Designing a minibinder against an Aha1-like bacterial protein

The target was an Activator of Hsp90 ATPase homologue 1/2-like C-terminal domain-containing protein from an Actinomycetes bacterium: MANDNWVGFAKSPKPDPNLSRLRVEASFDFLLAAEQVFQIVTSAQGLSSWLHKTEKTEVRTSGKIKFLDVAKEFERAVFSLVDIGRRVVINSEIFGEVEISFDKKQQRLDATFTKMVLDADRQELEELFHKCLDDLKTRVGAKS

We began with this 64-residue minibinder: SEEELRELRQLKIKLRKYQFRQQIKGENDFSFEDADDPEIREAFKRYEELKKKYGAKGLFSYEN

Predicted structure:
């Protein structure tokens, strides 16, 4: 009996039964140079144009991303992978895992959001992720 | 107080959901202070009050 109280707080996290996986994917051609696409998916100005208002990025694997959230409150995210000119993975509380890969030869971009979401939030987040991907498509597909 | 910290968390969730809805509509330059919904305007005012009271001690920021 004595040690049961000790581990009650430290009990292994259980999956929330109201959480489920949301996965939203898109694949499209890009018209910009691959170097420009890389900037769009890694720089603060680039991310701000399609994903979320971003103050600062450290463009490297394990580099920090500083999102501006409600009332300019900072929300931390990270690049879990930066493969220069080919692939970027972002992990964040707001968007879950965001994976962008692009092929310079084919000029094809693949993007995926994967996040554990509450059932009540699922439709709104799905709509948000689709909007972000539509904006990304426009941003990399536009001729300047 | 503990009640105020819970209120702050709930206010952040409410405001973030409003922000998501505006982004879906393409309204990226909106202001919570000028939101059409008076409930959102009041929630933002209260959020700012509580954030000022608690934000310096790291409850909502890694920068503290």
């Amino acid at each position: 009996m004595a040690n049961d109280n000790w581990v009650g707080f430290a009990k292994s996290p259980k999956p929330d039964p109201n959480l489920s996986r949301l996965r939203v994917e898109a694949s499209f051609d890009f018209l910009l140079a691959a170097e420009q696409v890389f900037q769009i998916v890694t720089s603060a100005q680039g991310l701000s144009s399609w994903l979320h208002k971003t103050e600062k990025t450290e463009v490297r694997t394990s580099g920090k991303i500083k999102f501006l959230d409600v009332a300019k409150e900072f929300e931390r995210a990270v690049f879990s992978l930066v493969d220069i000119g080919r692939r970027v993975v972002i992990n964040s509380e707001i968007f879950g895992e965001v994976e962008i890969s692009f092929d310079k030869k084919q000029q094809r971009l693949d993007a995926t959001f994967t996040k554990m979401v509450l059932d009540a939030d699922r439709q709104e987040l799905e709509e948000l992720f689709h909007k972000c991907l539509d904006d990304l498509k426009t941003r990399v597909g536009a001729k300047s | 107080s503990e009640e105020e910290l819970r209120e702050l968390r709930q206010l952040k969730i409410k405001l973030r959901k409003y922000q998501f809805r505006q982004q879906i509509k393409g309204e990226n330059d909106f202001s919570f202070e000028d939101a059409d919904d008076p409930e959102i305007r009041e929630a933002f005012k209260r959020y700012e009050e509580l954030k000022k009271k608690y934000g310096a001690k790291g409850l909502f920021s890694y920068e503290n």

The site had three parts. A target helix offered acidic Asp121 and Glu124 beside Leu125 and Leu128. Nearby, His52, Ile94 and Phe95 formed a largely nonpolar patch, and a loop presented Val70, Ala71, Lys72 and Glu73. The binder faced them with two helices and its own loops. Every structure and binding outcome here was computed, not measured. Each trial was built on, and compared with, the best design so far, which we will call the reference.

1. The first trial changed lysine 17 to leucine and arginine 21 to valine in the binder's first helix. The old residues formed salt bridges with target Asp121 and Glu124, respectively. Relative to the reference, the predicted interaction was far weaker. No reliable binding arrangement emerged. Removing positive charges opposite an acidic helix probably hurt, though the two effects could not be separated.

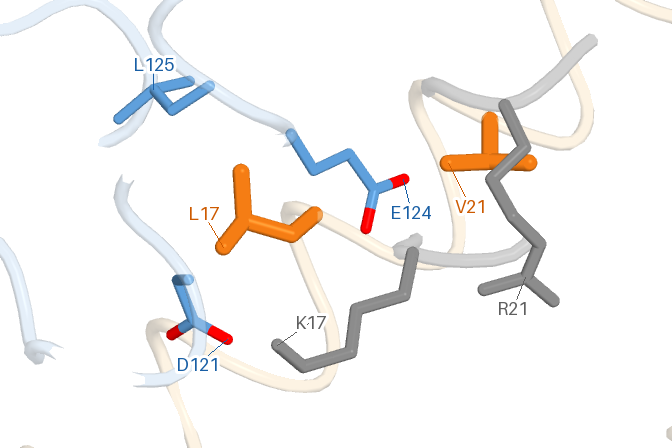
Lysine 17 to leucine and arginine 21 to valine, with old side chains gray, new ones orange, and target Asp121, Glu124 and Leu125 blue. In every panel, a dashed line is a polar contact in that particular model; the text follows the consensus of the predictions, so the two can differ.

2. Next came glutamine 23 to methionine in the first helix and serine 31 to threonine in the following loop. Gln23 hydrogen-bonded to the backbone of target Leu51 and touched Leu128, while Ser31 had no steady partner. With both applied, predicted binding was greatly enhanced, and this became the reference. Met23 nestled against target His52, Phe95 and Leu128, whereas Thr31 only grazed Val70. The binder shifted, its Arg16 trading target Asp69 and Glu75 for Asp121. A flexible, nonpolar side chain plausibly suited the patch, but this trial alone could not assign credit.

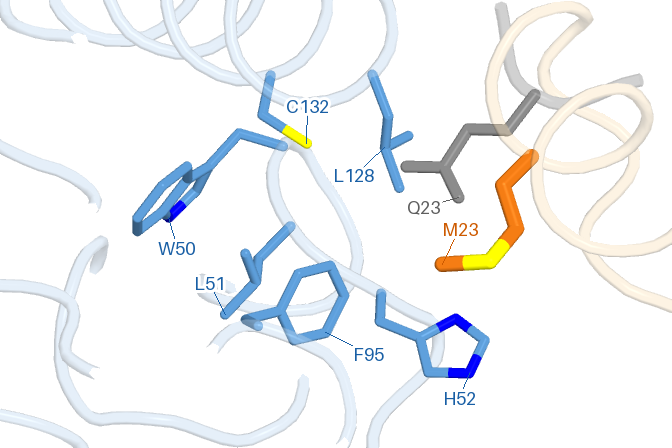
Glutamine 23 to methionine, with target Leu51, His52, Phe95 and Leu128.

3. Phenylalanine 60 to arginine altered a residue in the binder's tail that lay against target Glu93 and Ile94. In this variant, modelled recognition of the target was far poorer. Arg60 found no lasting partner, and binder Leu59 lost its backbone hydrogen bond to target Glu73. Despite the nearby acids, this spot apparently needed nonpolar packing.

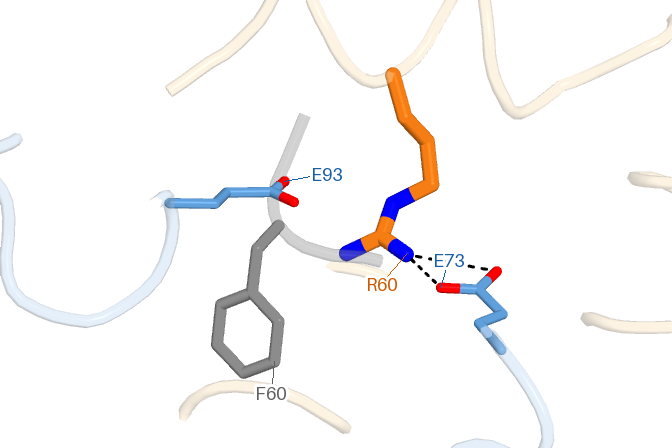
Phenylalanine 60 to arginine, with target Glu73 and Glu93 and the old binder overlaid on the new pose.

4. Arginine 21 to aspartate reversed the charge that paired with target Glu124. The variant's predicted engagement faded sharply. The binder sat differently, with Asp21 bridging to target Lys131. Repulsion from Glu124 may have disfavored the earlier arrangement.

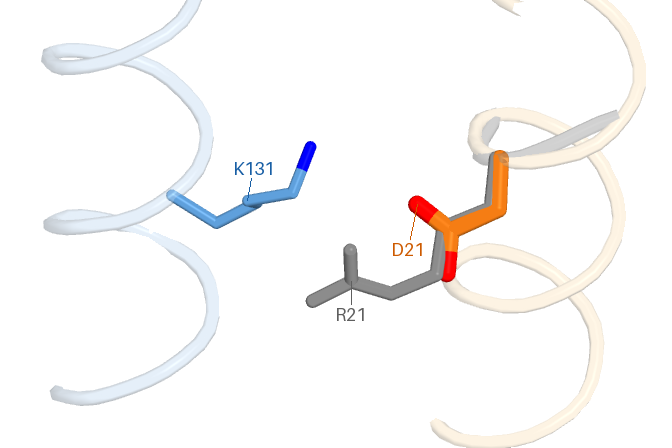
Arginine 21 to aspartate, with target Lys131 and the old binder overlaid on the new pose.

5. Phenylalanine 30 to asparagine replaced a loop residue resting on target Val70. The target was predicted to be held about equally tightly, so the reference stayed. Asn30 merely brushed Val70, while binder Arg21 gained a salt bridge to target Glu127 and binder Asn28 a hydrogen bond to target His52. Either the ring mattered little or these gains compensated.

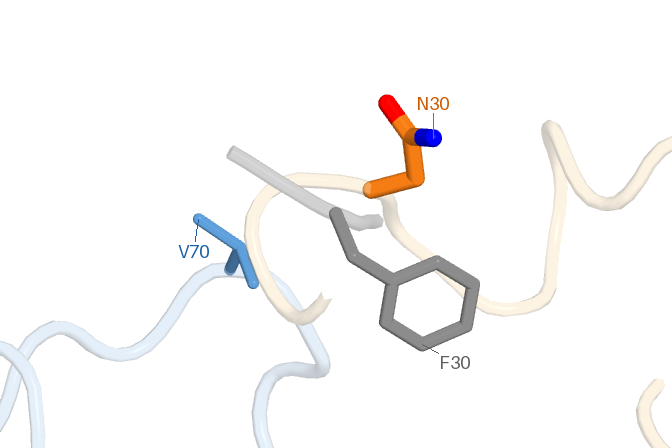
Phenylalanine 30 to asparagine, with target Val70.

6. This trial combined arginine 16 to glutamine with arginine 21 to histidine. The arginines paired with target Asp121 and Glu124, respectively. With these substitutions, the binder ranked far below the reference in predicted binding. It could not be placed confidently, perhaps because neither glutamine nor a mostly neutral histidine could replace a positive charge.

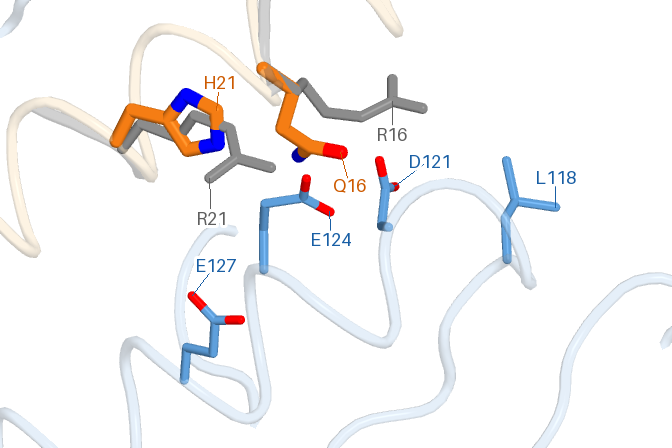
Arginine 16 to glutamine and arginine 21 to histidine, overlaid on the earlier pose, with target Asp121 and Glu124.

7. Glutamine 19 to phenylalanine changed a first-helix residue that touched target Val70. The substitution made the predicted interaction stronger, and the variant became the reference. Phe19 reached target His52 and Ile94 as well as Val70, while Phe44 and Glu48 in the binder's second helix picked up target Lys72. A hydrophobic side chain probably suited these surroundings better than a polar amide.

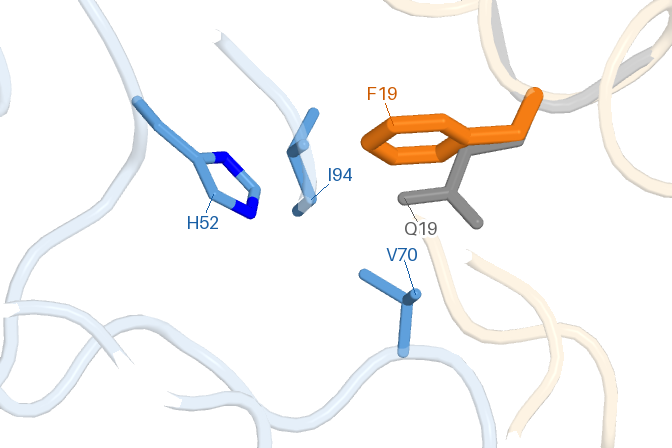
Glutamine 19 to phenylalanine, with target His52, Val70 and Ile94.

8. Tyrosine 62 to methionine took us back to the tail. Tyr62 lay against target Leu19, Lys115, Val117, Leu118 and Asp121, hydrogen-bonding to the last. Computed binding was roughly maintained, and the reference stood. Met62 kept only the two target leucines, suggesting that the ring and its hydrogen bond were dispensable.

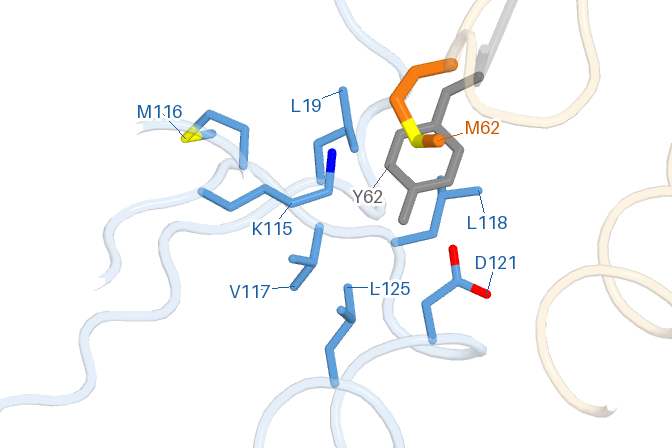
Tyrosine 62 to methionine, with target Leu19, Lys115, Val117, Leu118 and Asp121.

9. Arginine 16 to lysine came with phenylalanine 32 to glutamine. Arg16 paired with target Asp121, while loop residue Phe32 covered target Val70 and Ala71 and shared a backbone hydrogen bond with Val70. Predicted recognition was far poorer than in the reference. Lys16 kept the salt bridge, but Gln32 made no stable contact, and binder Phe19 slipped off target His52 and Ile94. Losing Phe32 seemed the likelier cause, although it was never tested alone.

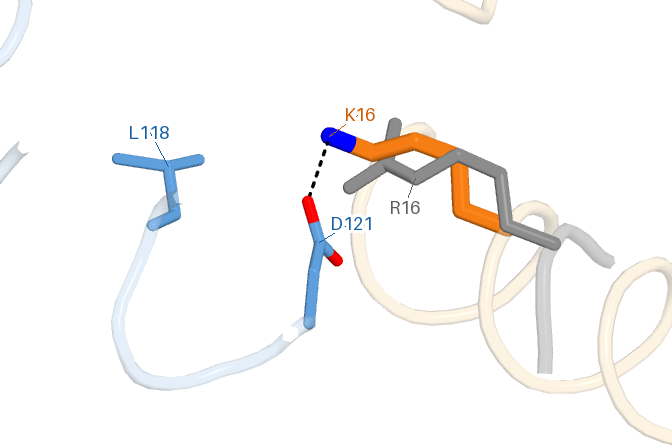
Arginine 16 to lysine, with target Leu118 and Asp121.

10. Phenylalanine 19 to leucine replaced the ring touching target His52, Val70 and Ile94. Modelled engagement remained about steady, and phenylalanine was kept. The leucine touched only Val70, as glutamine once had, so hydrophobic character may have mattered more than the ring's extra reach.

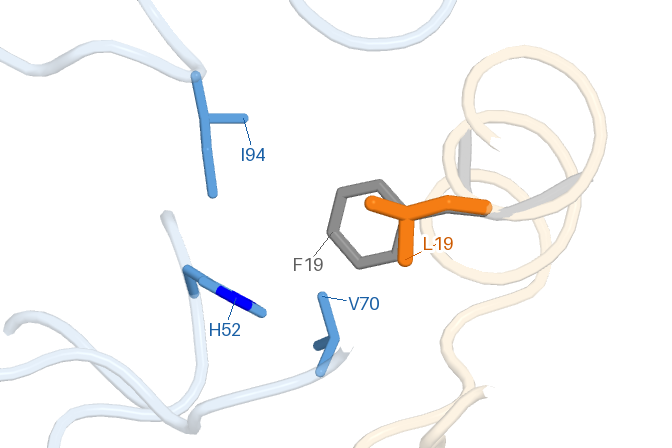
Phenylalanine 19 to leucine, with target His52, Val70 and Ile94.

11. Phenylalanine 20 to tyrosine was paired with threonine 31 to serine. First-helix Phe20 leaned on target Asp121, Glu124 and Leu125, and Thr31 on target Val70. The variant was expected to hold the target about as tightly, leaving the reference unchanged. Tyr20 kept the same partners, and Ser31 skimmed target Asp69 and Val70. The partly acidic surface apparently tolerated tyrosine's hydroxyl.

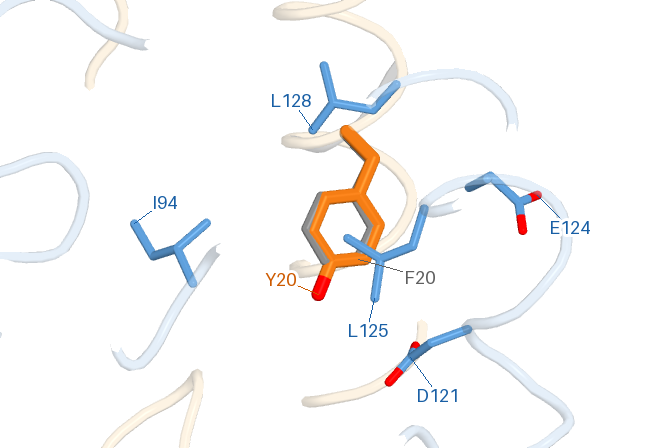
Phenylalanine 20 to tyrosine, with target Asp121, Glu124 and Leu125.

12. Methionine 23 to threonine accompanied lysine 51 to tyrosine. Met23 contacted target His52, Phe95 and Leu128, while second-helix Lys51 formed a salt bridge with target Glu73. This binder ranked far below the reference in predicted binding. No trustworthy pose was found. Shorter reach into the patch, the lost charge pair, or both could have been responsible.

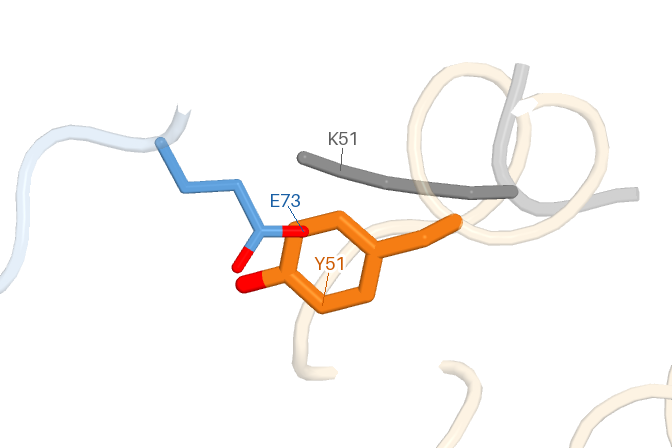
Lysine 51 to tyrosine, overlaid on the earlier pose, with target Glu73.

13. Threonine 31 to serine was then tried alone, trimming a side chain that rested on target Val70. The predicted interaction was neither clearly stronger nor weaker, and threonine stayed. Ser31 made only glancing contact with Val70. Since this reversal cost so little, Met23 had probably supplied the gain in trial 2.

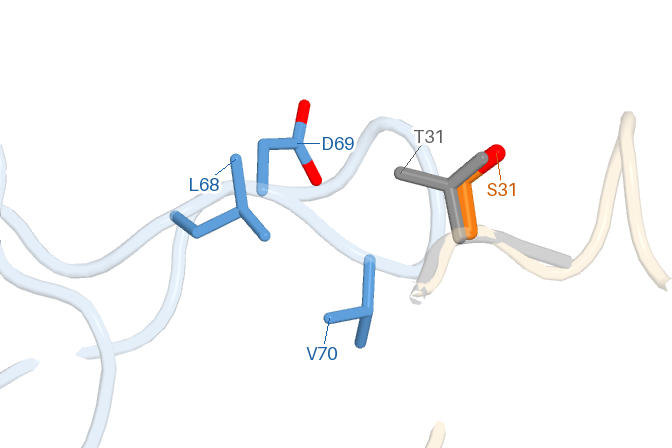
Threonine 31 to serine, with target Leu68, Asp69 and Val70.

14. Lysine 17 to glutamine neutralized a residue that now lay against target Glu124 without a salt bridge. Predicted binding was essentially maintained, and the reference was retained. Gln17 kept that contact and hydrogen-bonded to the backbone of target Ala120, so charge seemed unnecessary here.

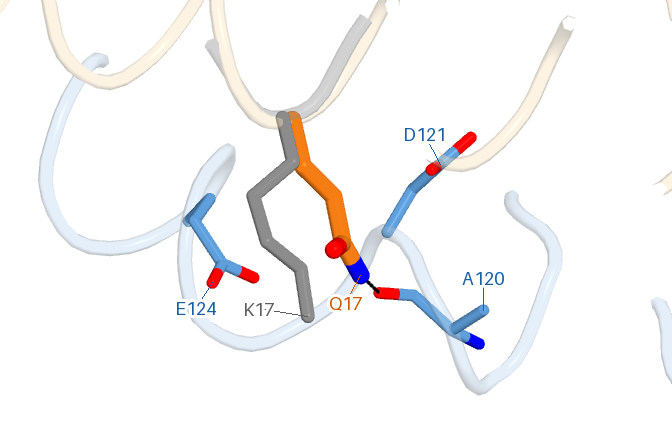
Lysine 17 to glutamine, with target Ala120, Asp121 and Glu124.

15. Arginine 16 to glutamine returned alongside phenylalanine 30 to histidine. Arg16 bridged to target Asp121, and Phe30 by now only brushed target Leu68 and Val70. The variant's predicted engagement faded. Gln16 touched Asp121 without a salt bridge, while His30 kept the same faint contacts. Because position 30 had tolerated asparagine, the lost charge was the more plausible cause.

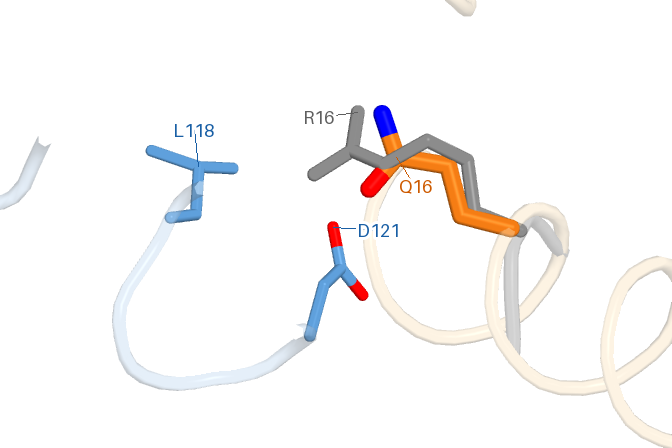
Arginine 16 to glutamine, with target Leu118 and Asp121.

16. Phenylalanine 44 to tryptophan and lysine 51 to glutamate both altered the second helix. Phe44 sat on target Ala71 and Lys72, and Lys51 paired with target Glu73. The target was predicted to be held more weakly. Trp44 retained only Ala71, Glu51 sat near the like-charged Glu73, and binder Phe32 lost its backbone bond to target Val70. Repulsion, added bulk or both may have disturbed the fit.

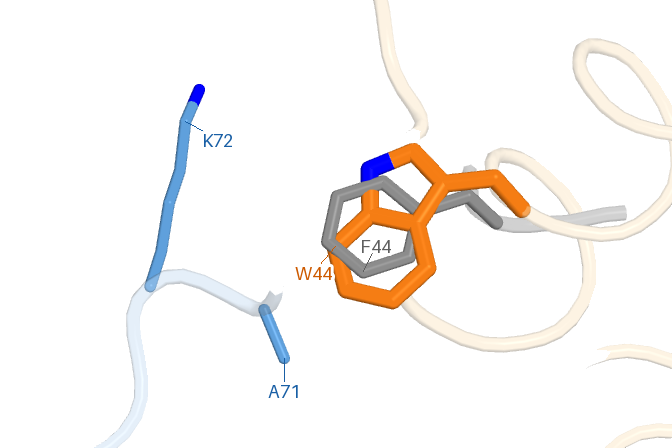
Phenylalanine 44 to tryptophan, with target Ala71 and Lys72.

The best design came from trial 7 and was predicted to bind far better than the start. It carried glutamine 19 to phenylalanine, glutamine 23 to methionine and serine 31 to threonine: SEEELRELRQLKIKLRKYFFRQMIKGENDFTFEDADDPEIREAFKRYEELKKKYGAKGLFSYEN

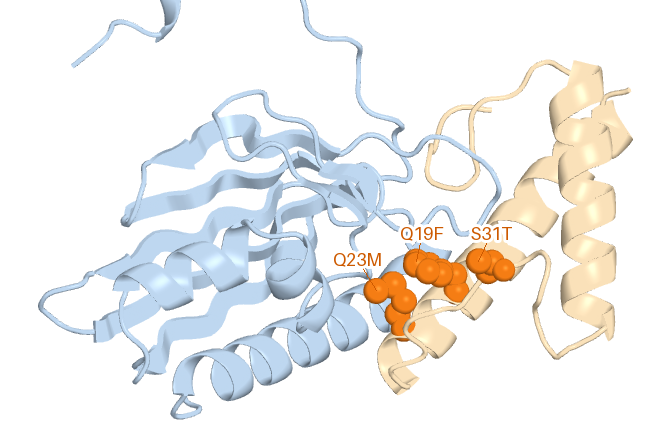
The final complex, with the target pale blue, the binder pale orange and the substituted side chains as orange spheres.

So what did this target want? The predictions favored hydrophobic binder residues facing its nonpolar surface: methionine at 23, phenylalanine or leucine at 19, and phenylalanine at 60 and probably 32. They also favored positive charges opposite its acids, most clearly Arg21 against target Glu124. Arg16 against target Asp121 and Lys51 against target Glu73 were supported only by paired substitutions. Binder position 20 accepted phenylalanine or tyrosine, and positions 17, 30, 31 and 62 had some freedom. The changes to avoid were an acid at 21 and possibly 51, arginine at 60, and probably a neutral residue at 16 or a polar one at 19, 23 or 32.